Target, agmatinase: MRKISLLGIPHDDNSSYMRGPAEAPAHIRRELHCDAYSMWSETGSDLGAEGRLIDHGDIQFASETDPWDLIEQRVASALASGDPLICLGGDHAITHPIMRAVRSRHPRLTILHIDAHPDIYHSYQDNMRSHTSSFARIMEERLTDRLIQVGLRTINDHHREQFKRFGVEVIEADRFEENLQLDITTPIYLSMDIDGLDPAYAPGVSHREPGGLSTRQVINLLHNIKQPIVAADIVEYNPRCDVSNLTALVAAKLLKEIGGMMLKTAGE

Starting nanobody (VHH): QVQLQESGGGLVQAGGSLRLSCAASGNISSDYTMGWYRQAPGKEREFVAGIYQDSKTYADSVKGRFTISRDNAKNTVYLQMNSLKPEDTAVYYCAAWDFPEREDYWGQGTQVTVSS

The predicted pose of the binder on its target:
């Protein structure tokens, strides 16, 4: 039976506006394991089957250890089995050290990034590790061959310069079609920023940007993926901003749909 | 077609300094990203430093000790390595890449050995 690794990364020190995403892994796990909800993906995989989900717990951050080194080490350890990995953030800054570990195992790789924001500023307020700059670091270090960003609706001139510099492939929110066919021929890393969804579907985020994707649109996009999803993250859920745990529930649903696609693209 | 040649490697005592050079031949402009990677025995190749125009990026393990620079008149990129540690022992590779065209160019590598 194919397995899926789960790792919590409760780190939000590089958020620019509001802390809270570090609390997300606990809230997502609570909704994931709630008896009221199905553990089955829409693609017909039982994520609740005994031994299916291997939960590695949450990273414990100590003040003496660089968080980036610890994230990289723990992600590398979770990947050692060869099972696909889902990381629960945290703010979006964590994707950078995650990719250091993922890239070392995948010399051919495409990042599919779903977000309202490009997160590709060179730096923000002189912080090179800002959650708004994660993909600039990823591209500078060559941690992926392609970067495809879907759902963007906050682009400015600096972002356009960065897209040109790094050859970023962009599908803006107003151009999104749920039958979108992505021409990807490599393994995929999926970065799922929950604020890519419209605040009407996912209000529990620090940076609400109206005009976003519905939960159905995101799930349908995931179902069109043909290549193996080797790892993924779900980031920027902020429980402090949530309404009646609606966003926790959306994140838990996306976890199951991503897991289902990991099993399906591996041939289950 | 771009060709890269590294030089300046060698043996140095811990705490010492070395300066690596990477001479580029062919038609290379300041619009290419250039940088340094290293590979220690039994380890994966890892990013060290990169330069694009005036923008510089460093791996966390070398930040504050290493400095990347470019001399466009000589088509040469430098890596000034100060306060060297035994952990810096590796083959250092110069690289140039064109992100939009997804083209990579690599040098042959130069050995750096830091004795304790």
């Amino acid at each position: 039976m194919r397995k899926i690794s789960l790792l919590g990364i409760p780190h939000d020190d590089n958020s620019s506006y509001m802390r809270g995403p570090a609390e997300a892994p606990a809230h997502i796990r609570r909704e994931l394991h709630c008896d009221a909800y199905s553990m089955w993906s829409e693609t017909g995989s039982d994520l609740g089957a005994e031994g299916r989900l291997i939960d590695h717990g949450d990273i414990q951050f100590a003040s003496e250890t660089d968080p980036w080194d610890l994230i990289e080490q723990r992600v590398a350890s979770a990947l050692a089995s060869g099972d696909p990995l889902i990381c629960l953030g945290g703010d979006h800054a964590i994707t950078h050290p995650i990719m250091r570990a993922v890239r070392s195992r995948h010399p051919r790789l495409t990042i599919l990034h779903i977000d309202a924001h490009p997160d590709i500023y060179h730096s923000y307020q002189d912080n090179m590790r800002s959650h708004t700059s994660s993909f600039a670091r990823i591209m500078e270090e060559r941690l992926t061959d392609r970067l495809i960003q879907v759902g963007l609706r906050t682009i400015n001139d600096h972002h356009r310069e960065q897209f040109k510099r790094f050859g970023v492939e962009v599908i803006e929110a107003d151009r999104f079609e749920e039958n979108l066919q992505l021409d990807i021929t490599t393994p995929i890393y999926l970065s799922m920023d929950i604020d890519g969804l419209d605040p009407a579907y996912a209000p529990g985020v620090s940076h609400r940007e109206p005009g976003g994707l519905s939960t159905r649109q995101v799930i349908n996009l995931l179902h069109n993926i043909k290549q193996p999803i080797v790892a993924a993250d779900i980031v920027e859920y902020n429980p402090r901003c949530d309404v009646s745990n609606l966003t926790a529930l959306v994140a838990a649903k996306l976890l199951k749909e991503i897991g289902g696609m990991m099993l399906k693209t591996a041939g289950e | 077609q771009v060709q890269l040649q590294e030089s300046g490697g060698g043996l140095v005592q811990a705490g010492g300094s070395l300066r690596l050079s990477c001479a580029a031949s062919g038609n290379i402009s300041s619009d290419y990203t250039m940088g340094w990677y290293r590979q220690a025995p039994g380890k994966e190749r890892e990013f060290v430093a990169g330069i694009y125009q005036d923008s510089k990026t460093y791996a966390d393990s070398v930040k504050g000790r290493f400095t990347i620079s470019r001399d466009n008149a000589k088509n040469t990129v430098y890596l000034q390595m100060n306060s060297l540690k035994p952990e810096d022992t590796a083959v250092y590779y110069c690289a140039a890449w064109d992100f939009p065209e997804r083209e990579d160019y690599w040098g042959q590598g130069t050995q750096v050995t830091v004795s304790s």

The site is a largely helical patch of the target, rich in charged residues. At the start, the binder's CDR2 sets Y52 against target R165 and T57 against target E140, while CDR3 and framework Y37 gather around target R142. Residues are numbered sequentially along each chain, not by an antibody scheme. Every structure and outcome here comes from a computer model, and none has been measured in a laboratory.

## Trial 1: Y52I/S55A/F99L

What happens when Y52I/S55A/F99L puts aliphatic side chains at these CDR2 and CDR3 positions?

Prediction: The combination is computed to be strongly unfavorable. Binder Y52 had rested on target R165, S55 had grazed H122 and R165, and F99 had lain against M139, R142 and F166. The model now cannot place the binder reliably, and no single replacement can be blamed. The starting design stays.

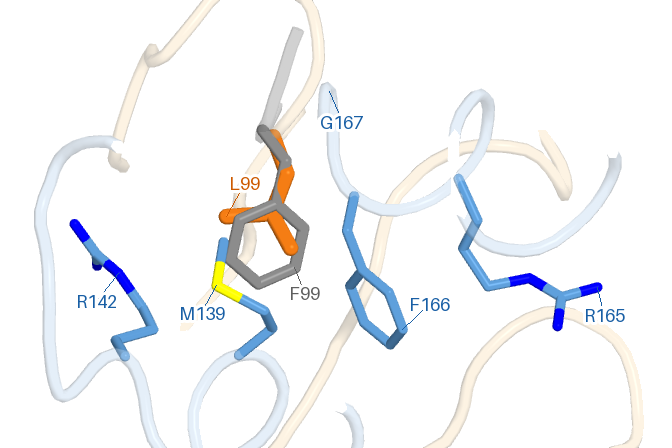
F99L near target M139, R142 and F166, with the old side chain gray, the new one orange and target residues blue. Here and below, any dashes link polar atoms that lie close in one sampled model; the description keeps to bonds found in a majority of the models.

## Trial 2: S55L

How does S55L, a larger and nonpolar side chain in CDR2, compare?

Prediction: It is computed to be favorable and becomes the best design so far. Where serine only brushed target H122, leucine packs against it, probably covering more of the ring. Binder K56 gains a backbone hydrogen bond to H122, and T57 settles against target M128 and R137. Binder Y37 loses its hydrogen bond to target E141, and D60 its salt bridge to target R100.

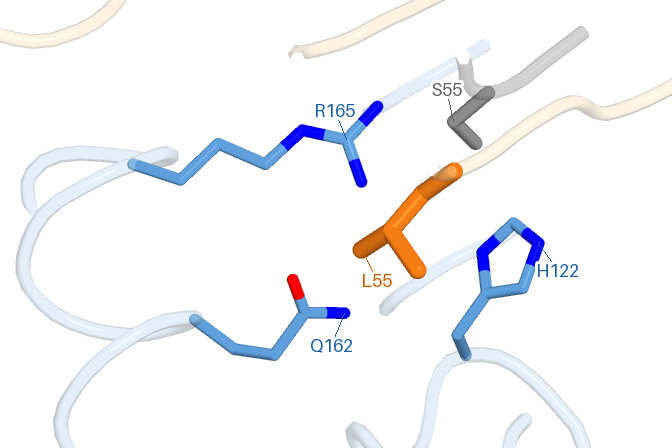
S55L with target H122, Q162 and R165.

## Trial 3: K56T

Does K56T, removing a positive charge next door, matter?

Prediction: The replacement is computed to be neutral and is not kept. Position 56 bonds to target H122 through its backbone, which threonine supplies just as lysine does. Binder T57 loses touch with target R137 at no evident cost.

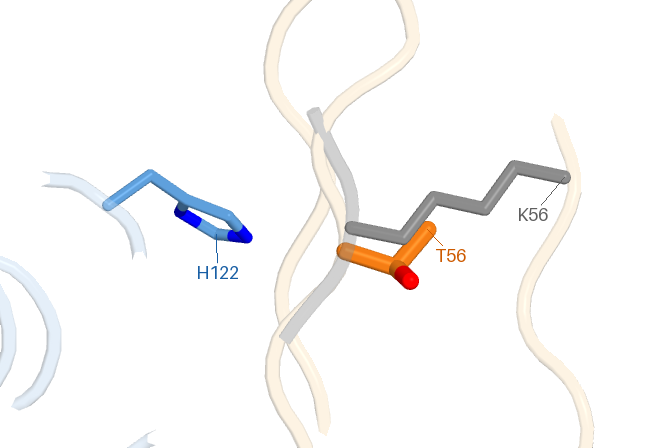
K56T with target H122.

## Trial 4: T33N

What does an amide in CDR1 do, with T33N?

Prediction: This one is computed to be favorable, and it is carried forward. Threonine hardly reached target R165, whereas asparagine hydrogen-bonds to both its side chain and its backbone. An amide can donate and accept at once, which likely suits this spot.

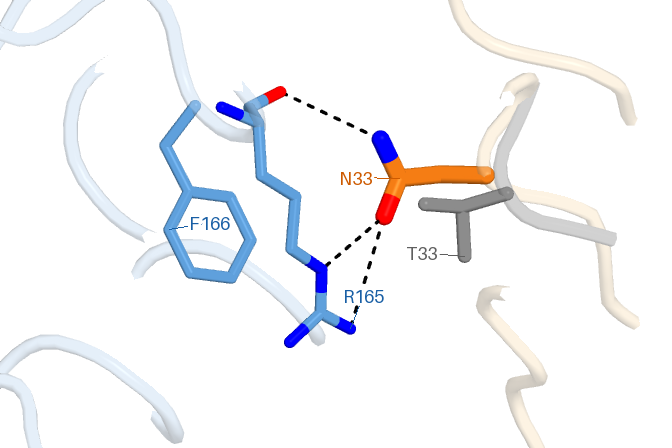
T33N with target R165 and F166.

## Trial 5: K56R/T57I/P100L

How does the binder take K56R/T57I/P100L, spanning CDR2 and CDR3?

Prediction: Together they are computed to be strongly unfavorable, so all are dropped. R56 lacks the backbone bond to target H122. I57 touches target H122 and E140, but leaves M128 and has no hydroxyl to bond with E140. L100 only skims target G167, where proline had packed. Any of these losses could contribute.

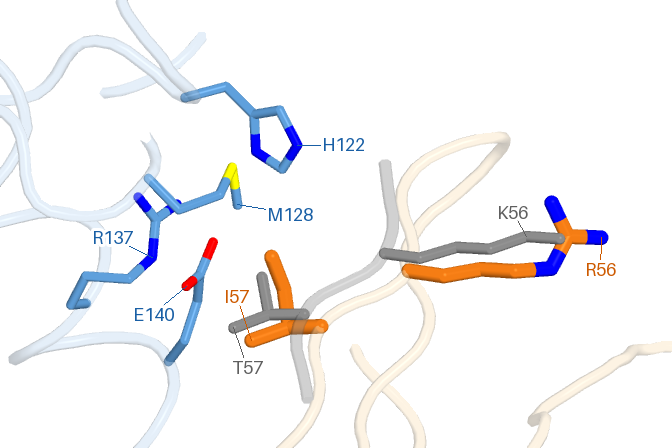
T57I and K56R with target H122, M128, R137 and E140.

## Trial 6: K56T/D98N/F99A

What follows from K56T/D98N/F99A, which removes two charges and an aromatic ring?

Prediction: The set is computed to be strongly favorable, giving a new best design so far. T56 keeps the backbone bond to target H122, and position 98 has no lasting contact before or after. A99 retains target F166 but gives up M139 and R142. Binder W97 now reaches F166, Y37 bonds to R142 and E44 to target S104, while R102 leaves target R146 and E169. Alanine may let its neighbors settle closer, but its share cannot be separated from the others'.

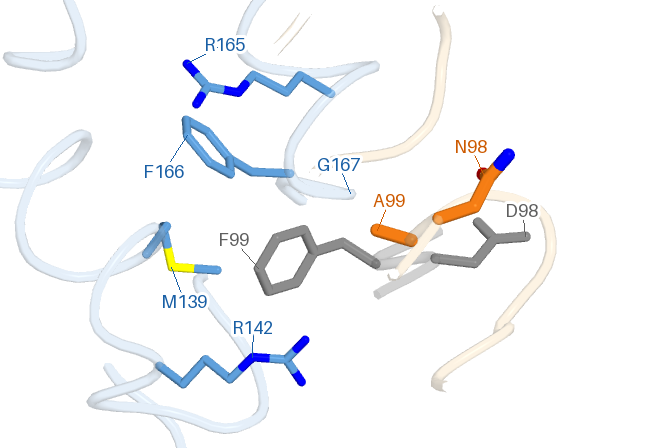
F99A and D98N with target M139, R142 and F166.

## Trial 7: A99Y

What if A99Y puts a ring back at this CDR3 position?

Prediction: The change is computed to be strongly unfavorable, and alanine stays. Tyrosine adds packing on target M139, but binder W97 loses F166, and the bonds from Y37 to target R142 and E44 to target S104 vanish. The previous trial had gained these very contacts, suggesting that bulk at 99 obstructs the surrounding fit.

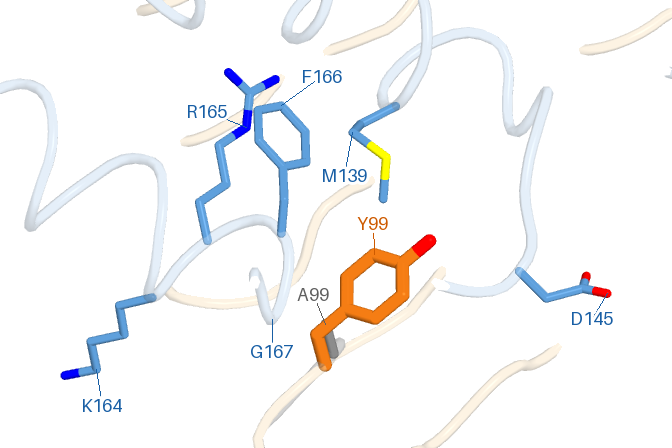
A99Y with target M139, R165 and F166.

## Trial 8: Y52E

How does Y52E fare, placing an acid in CDR2 beside target R165?

Prediction: A strongly unfavorable result is computed, and glutamate is discarded. By now binder Y52 both lies against R165 and hydrogen-bonds to target E161. With glutamate, no dependable binding position emerges. Losing the ring and bringing a negative charge near E161 are both plausible causes.

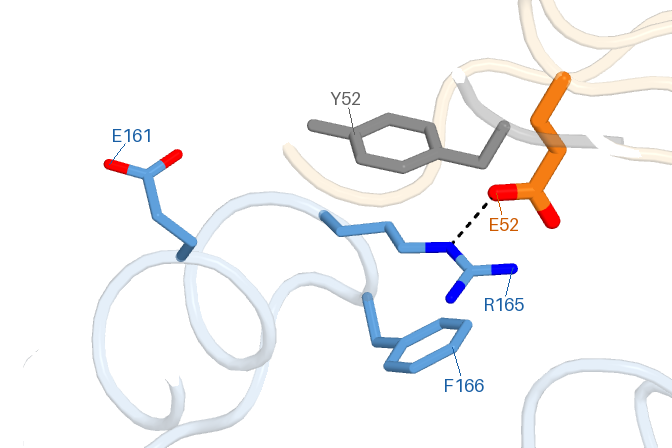
Y52E with target E161, R165 and F166.

## Trial 9: T57Y

What comes of T57Y, which carries a CDR2 hydroxyl on a larger frame?

Prediction: Tyrosine is computed to be strongly unfavorable and is not adopted. Threonine nestled among target M128, R137 and E140, hydrogen-bonding to E140. Tyrosine touches H122 and E140 without that bond, and framework Y37, E44 and F47 also lose contacts. The position seems to need a compact hydroxyl-bearing residue.

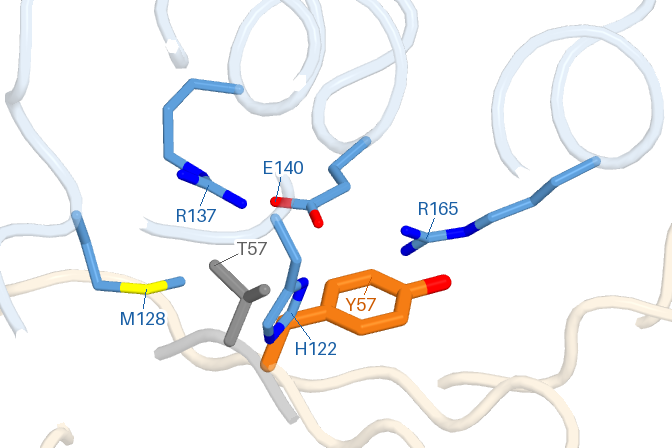
T57Y with target H122, M128, R137 and E140.

## Trial 10: Y52K

And a positive charge at 52, with Y52K?

Prediction: Lysine, too, is computed to be strongly unfavorable, so tyrosine remains. K52 still lies along target R165, but the hydrogen bond to E161 is gone and no salt bridge replaces it. With either charge faring badly, tyrosine's pairing of ring and hydroxyl is probably what counts.

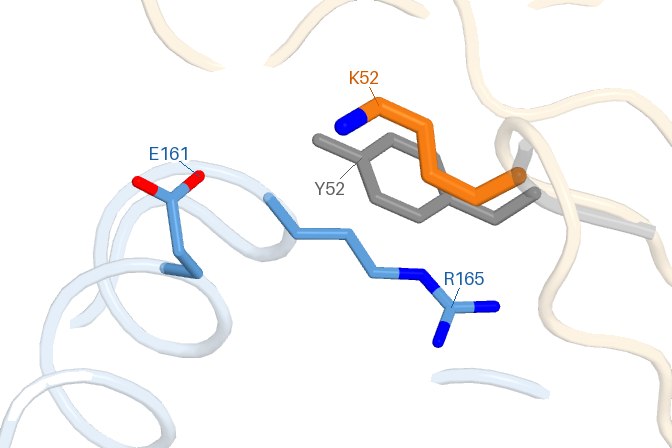
Y52K with target E161 and R165.

## Trial 11: E101K

Does reversing a CDR3 charge with E101K make a difference?

Prediction: The reversal is computed to be favorable and joins the best design so far. Neither side chain holds a steady contact with the target, and binder E44 loses its hydrogen bond to target S104. The contacts do not explain this gain.

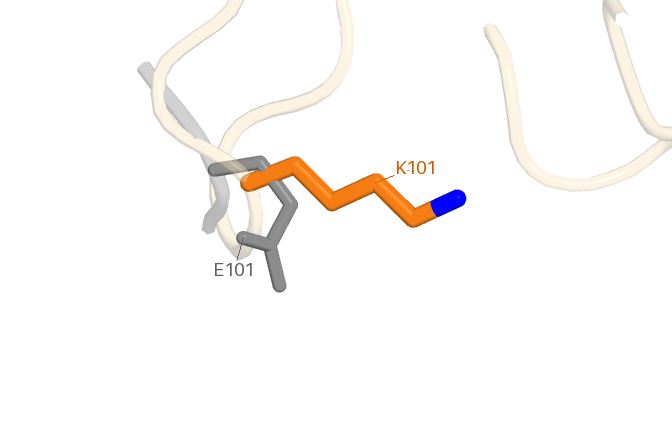
E101K, with no target residue close enough to be drawn.

## Trial 12: N33W

What does N33W, a large aromatic in CDR1, bring?

Prediction: It is computed to be unfavorable, and asparagine stays. Tryptophan trades the hydrogen bonds to target R165 for packing on R165 and E140. Binder W97 gains target M139, while F47 loses E140. The added surface apparently does not make up for the polar bonds.

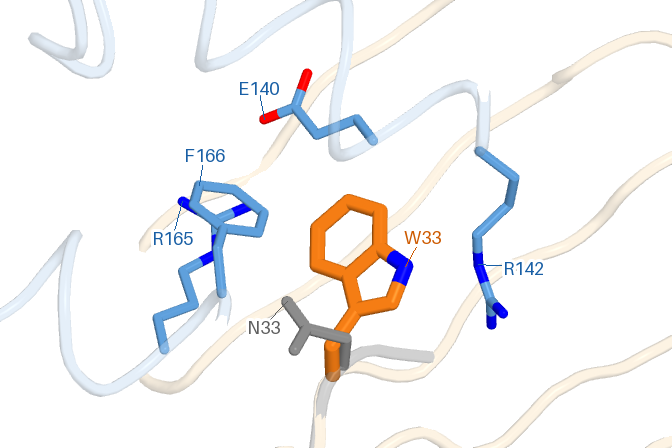
N33W with target E140, R142, R165 and F166.

## Trial 13: Y52D

How does a shorter acid behave at 52, with Y52D?

Prediction: Aspartate is computed to be strongly unfavorable and is set aside. Without tyrosine's contacts to target E161 and R165, the model again finds no convincing placement. A nearby arginine is evidently not enough to make an acid fit.

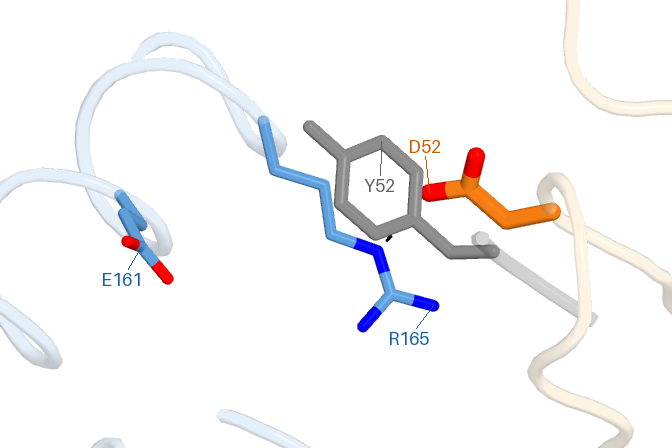
Y52D with target E161 and R165.

## Trial 14: N33Q

What if N33Q lengthens the CDR1 amide by one carbon?

Prediction: The effect is computed to be neutral, leaving the best design so far unchanged. Glutamine keeps a hydrogen bond to the side chain of target R165 but not to its backbone, and binder W97 gains target M139. The amide seems to matter more than its exact reach.

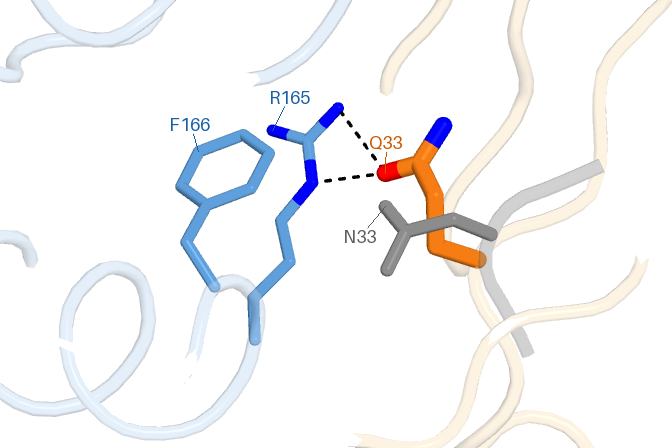
N33Q with target R165 and F166.

## Trial 15: S30D/L55S/T56K

What results from S30D/L55S/T56K, which adds a CDR1 acid and restores the original residues at 55 and 56?

Prediction: The group is computed to be unfavorable and is not kept. Position 30 makes no steady contact either way. S55 still meets target H122, but K56 loses the backbone bond to it, and binder Y52 loses its bond to target E161. A looser CDR2 would fit the earlier gain from S55L, though this trial isolates no single cause.

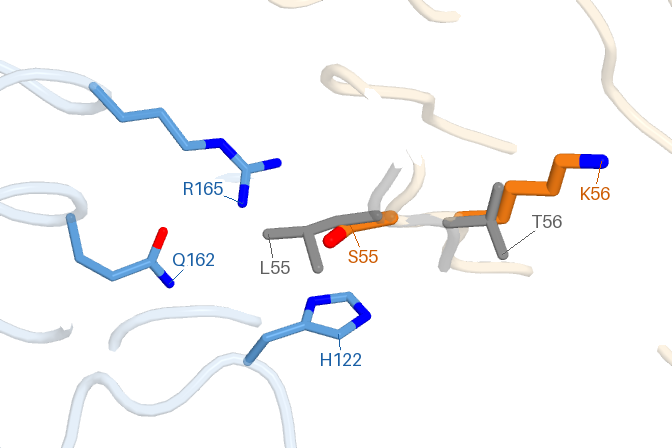
L55S and T56K with target H122, Q162 and R165.

## Trial 16: L55M

How does the more flexible side chain of L55M compare in CDR2?

Prediction: Methionine is computed to be about equivalent, and leucine is retained. Both pack against target H122, suggesting that either medium-sized nonpolar residue can cover the ring.

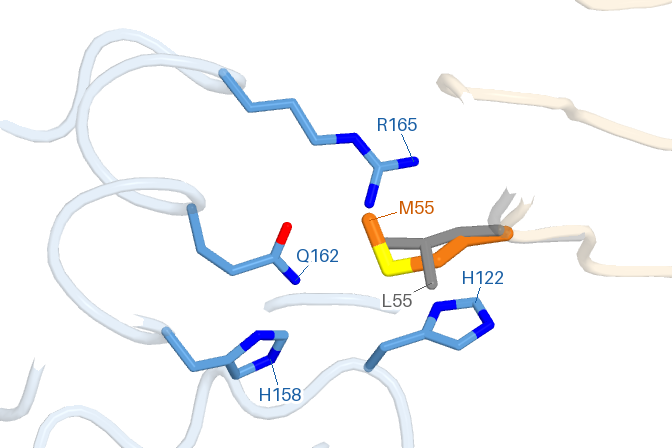
L55M with target H122, H158, Q162 and R165.

## Trial 17: N33D

What happens when N33D turns the CDR1 amide into an acid?

Prediction: The replacement is computed to be unfavorable and is dropped. Aspartate forms a salt bridge with target R165, but cannot donate a hydrogen bond as asparagine does, and the link to the R165 backbone disappears. Binder F47, Y52 and P100 also lose contacts with target E140, E161 and K164, respectively. The charge pair seems not to repay those losses.

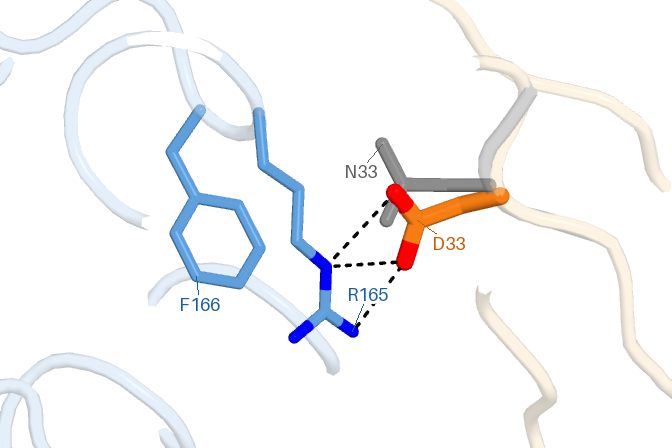
N33D with target R165 and F166.

## What the target wants

The best design overall comes from trial 11 and carries T33N/S55L/K56T/D98N/F99A/E101K. It is computed to be far more favorable than the start, with a confidently modelled interface.

Final sequence: QVQLQESGGGLVQAGGSLRLSCAASGNISSDYNMGWYRQAPGKEREFVAGIYQDLTTYADSVKGRFTISRDNAKNTVYLQMNSLKPEDTAVYYCAAWNAPKREDYWGQGTQVTVSS

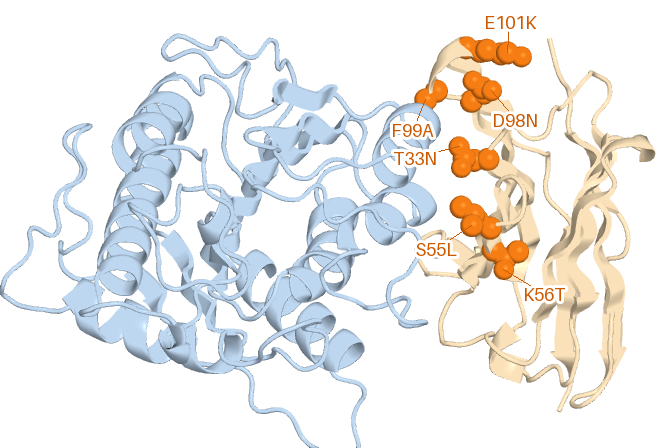
The whole final complex, with the target pale blue, the binder pale orange and side chains that differ from the start as orange spheres.

Around target R165, the predictions favor a neutral amide at binder position 33 and tyrosine at 52, which also bonds to target E161. At target H122, they favor leucine or methionine at 55 beside a backbone hydrogen bond from 56. Binder T57 supplies a compact hydroxyl for target E140.

In CDR3, they favor alanine over tyrosine at 99, with W97 lying against target R142 and F166, and lysine over glutamate at 101 for reasons that remain unclear. Binder Y37, F47, D60 and D104 support the modelled interface at target E140, E141, R129 and R142, but were never varied.

The predictions argue against charge at 52, an acid at 33, and large aromatics at 33, 57 or 99. On this charged surface, a new salt bridge or extra packing tends to count for less than the contacts it displaces.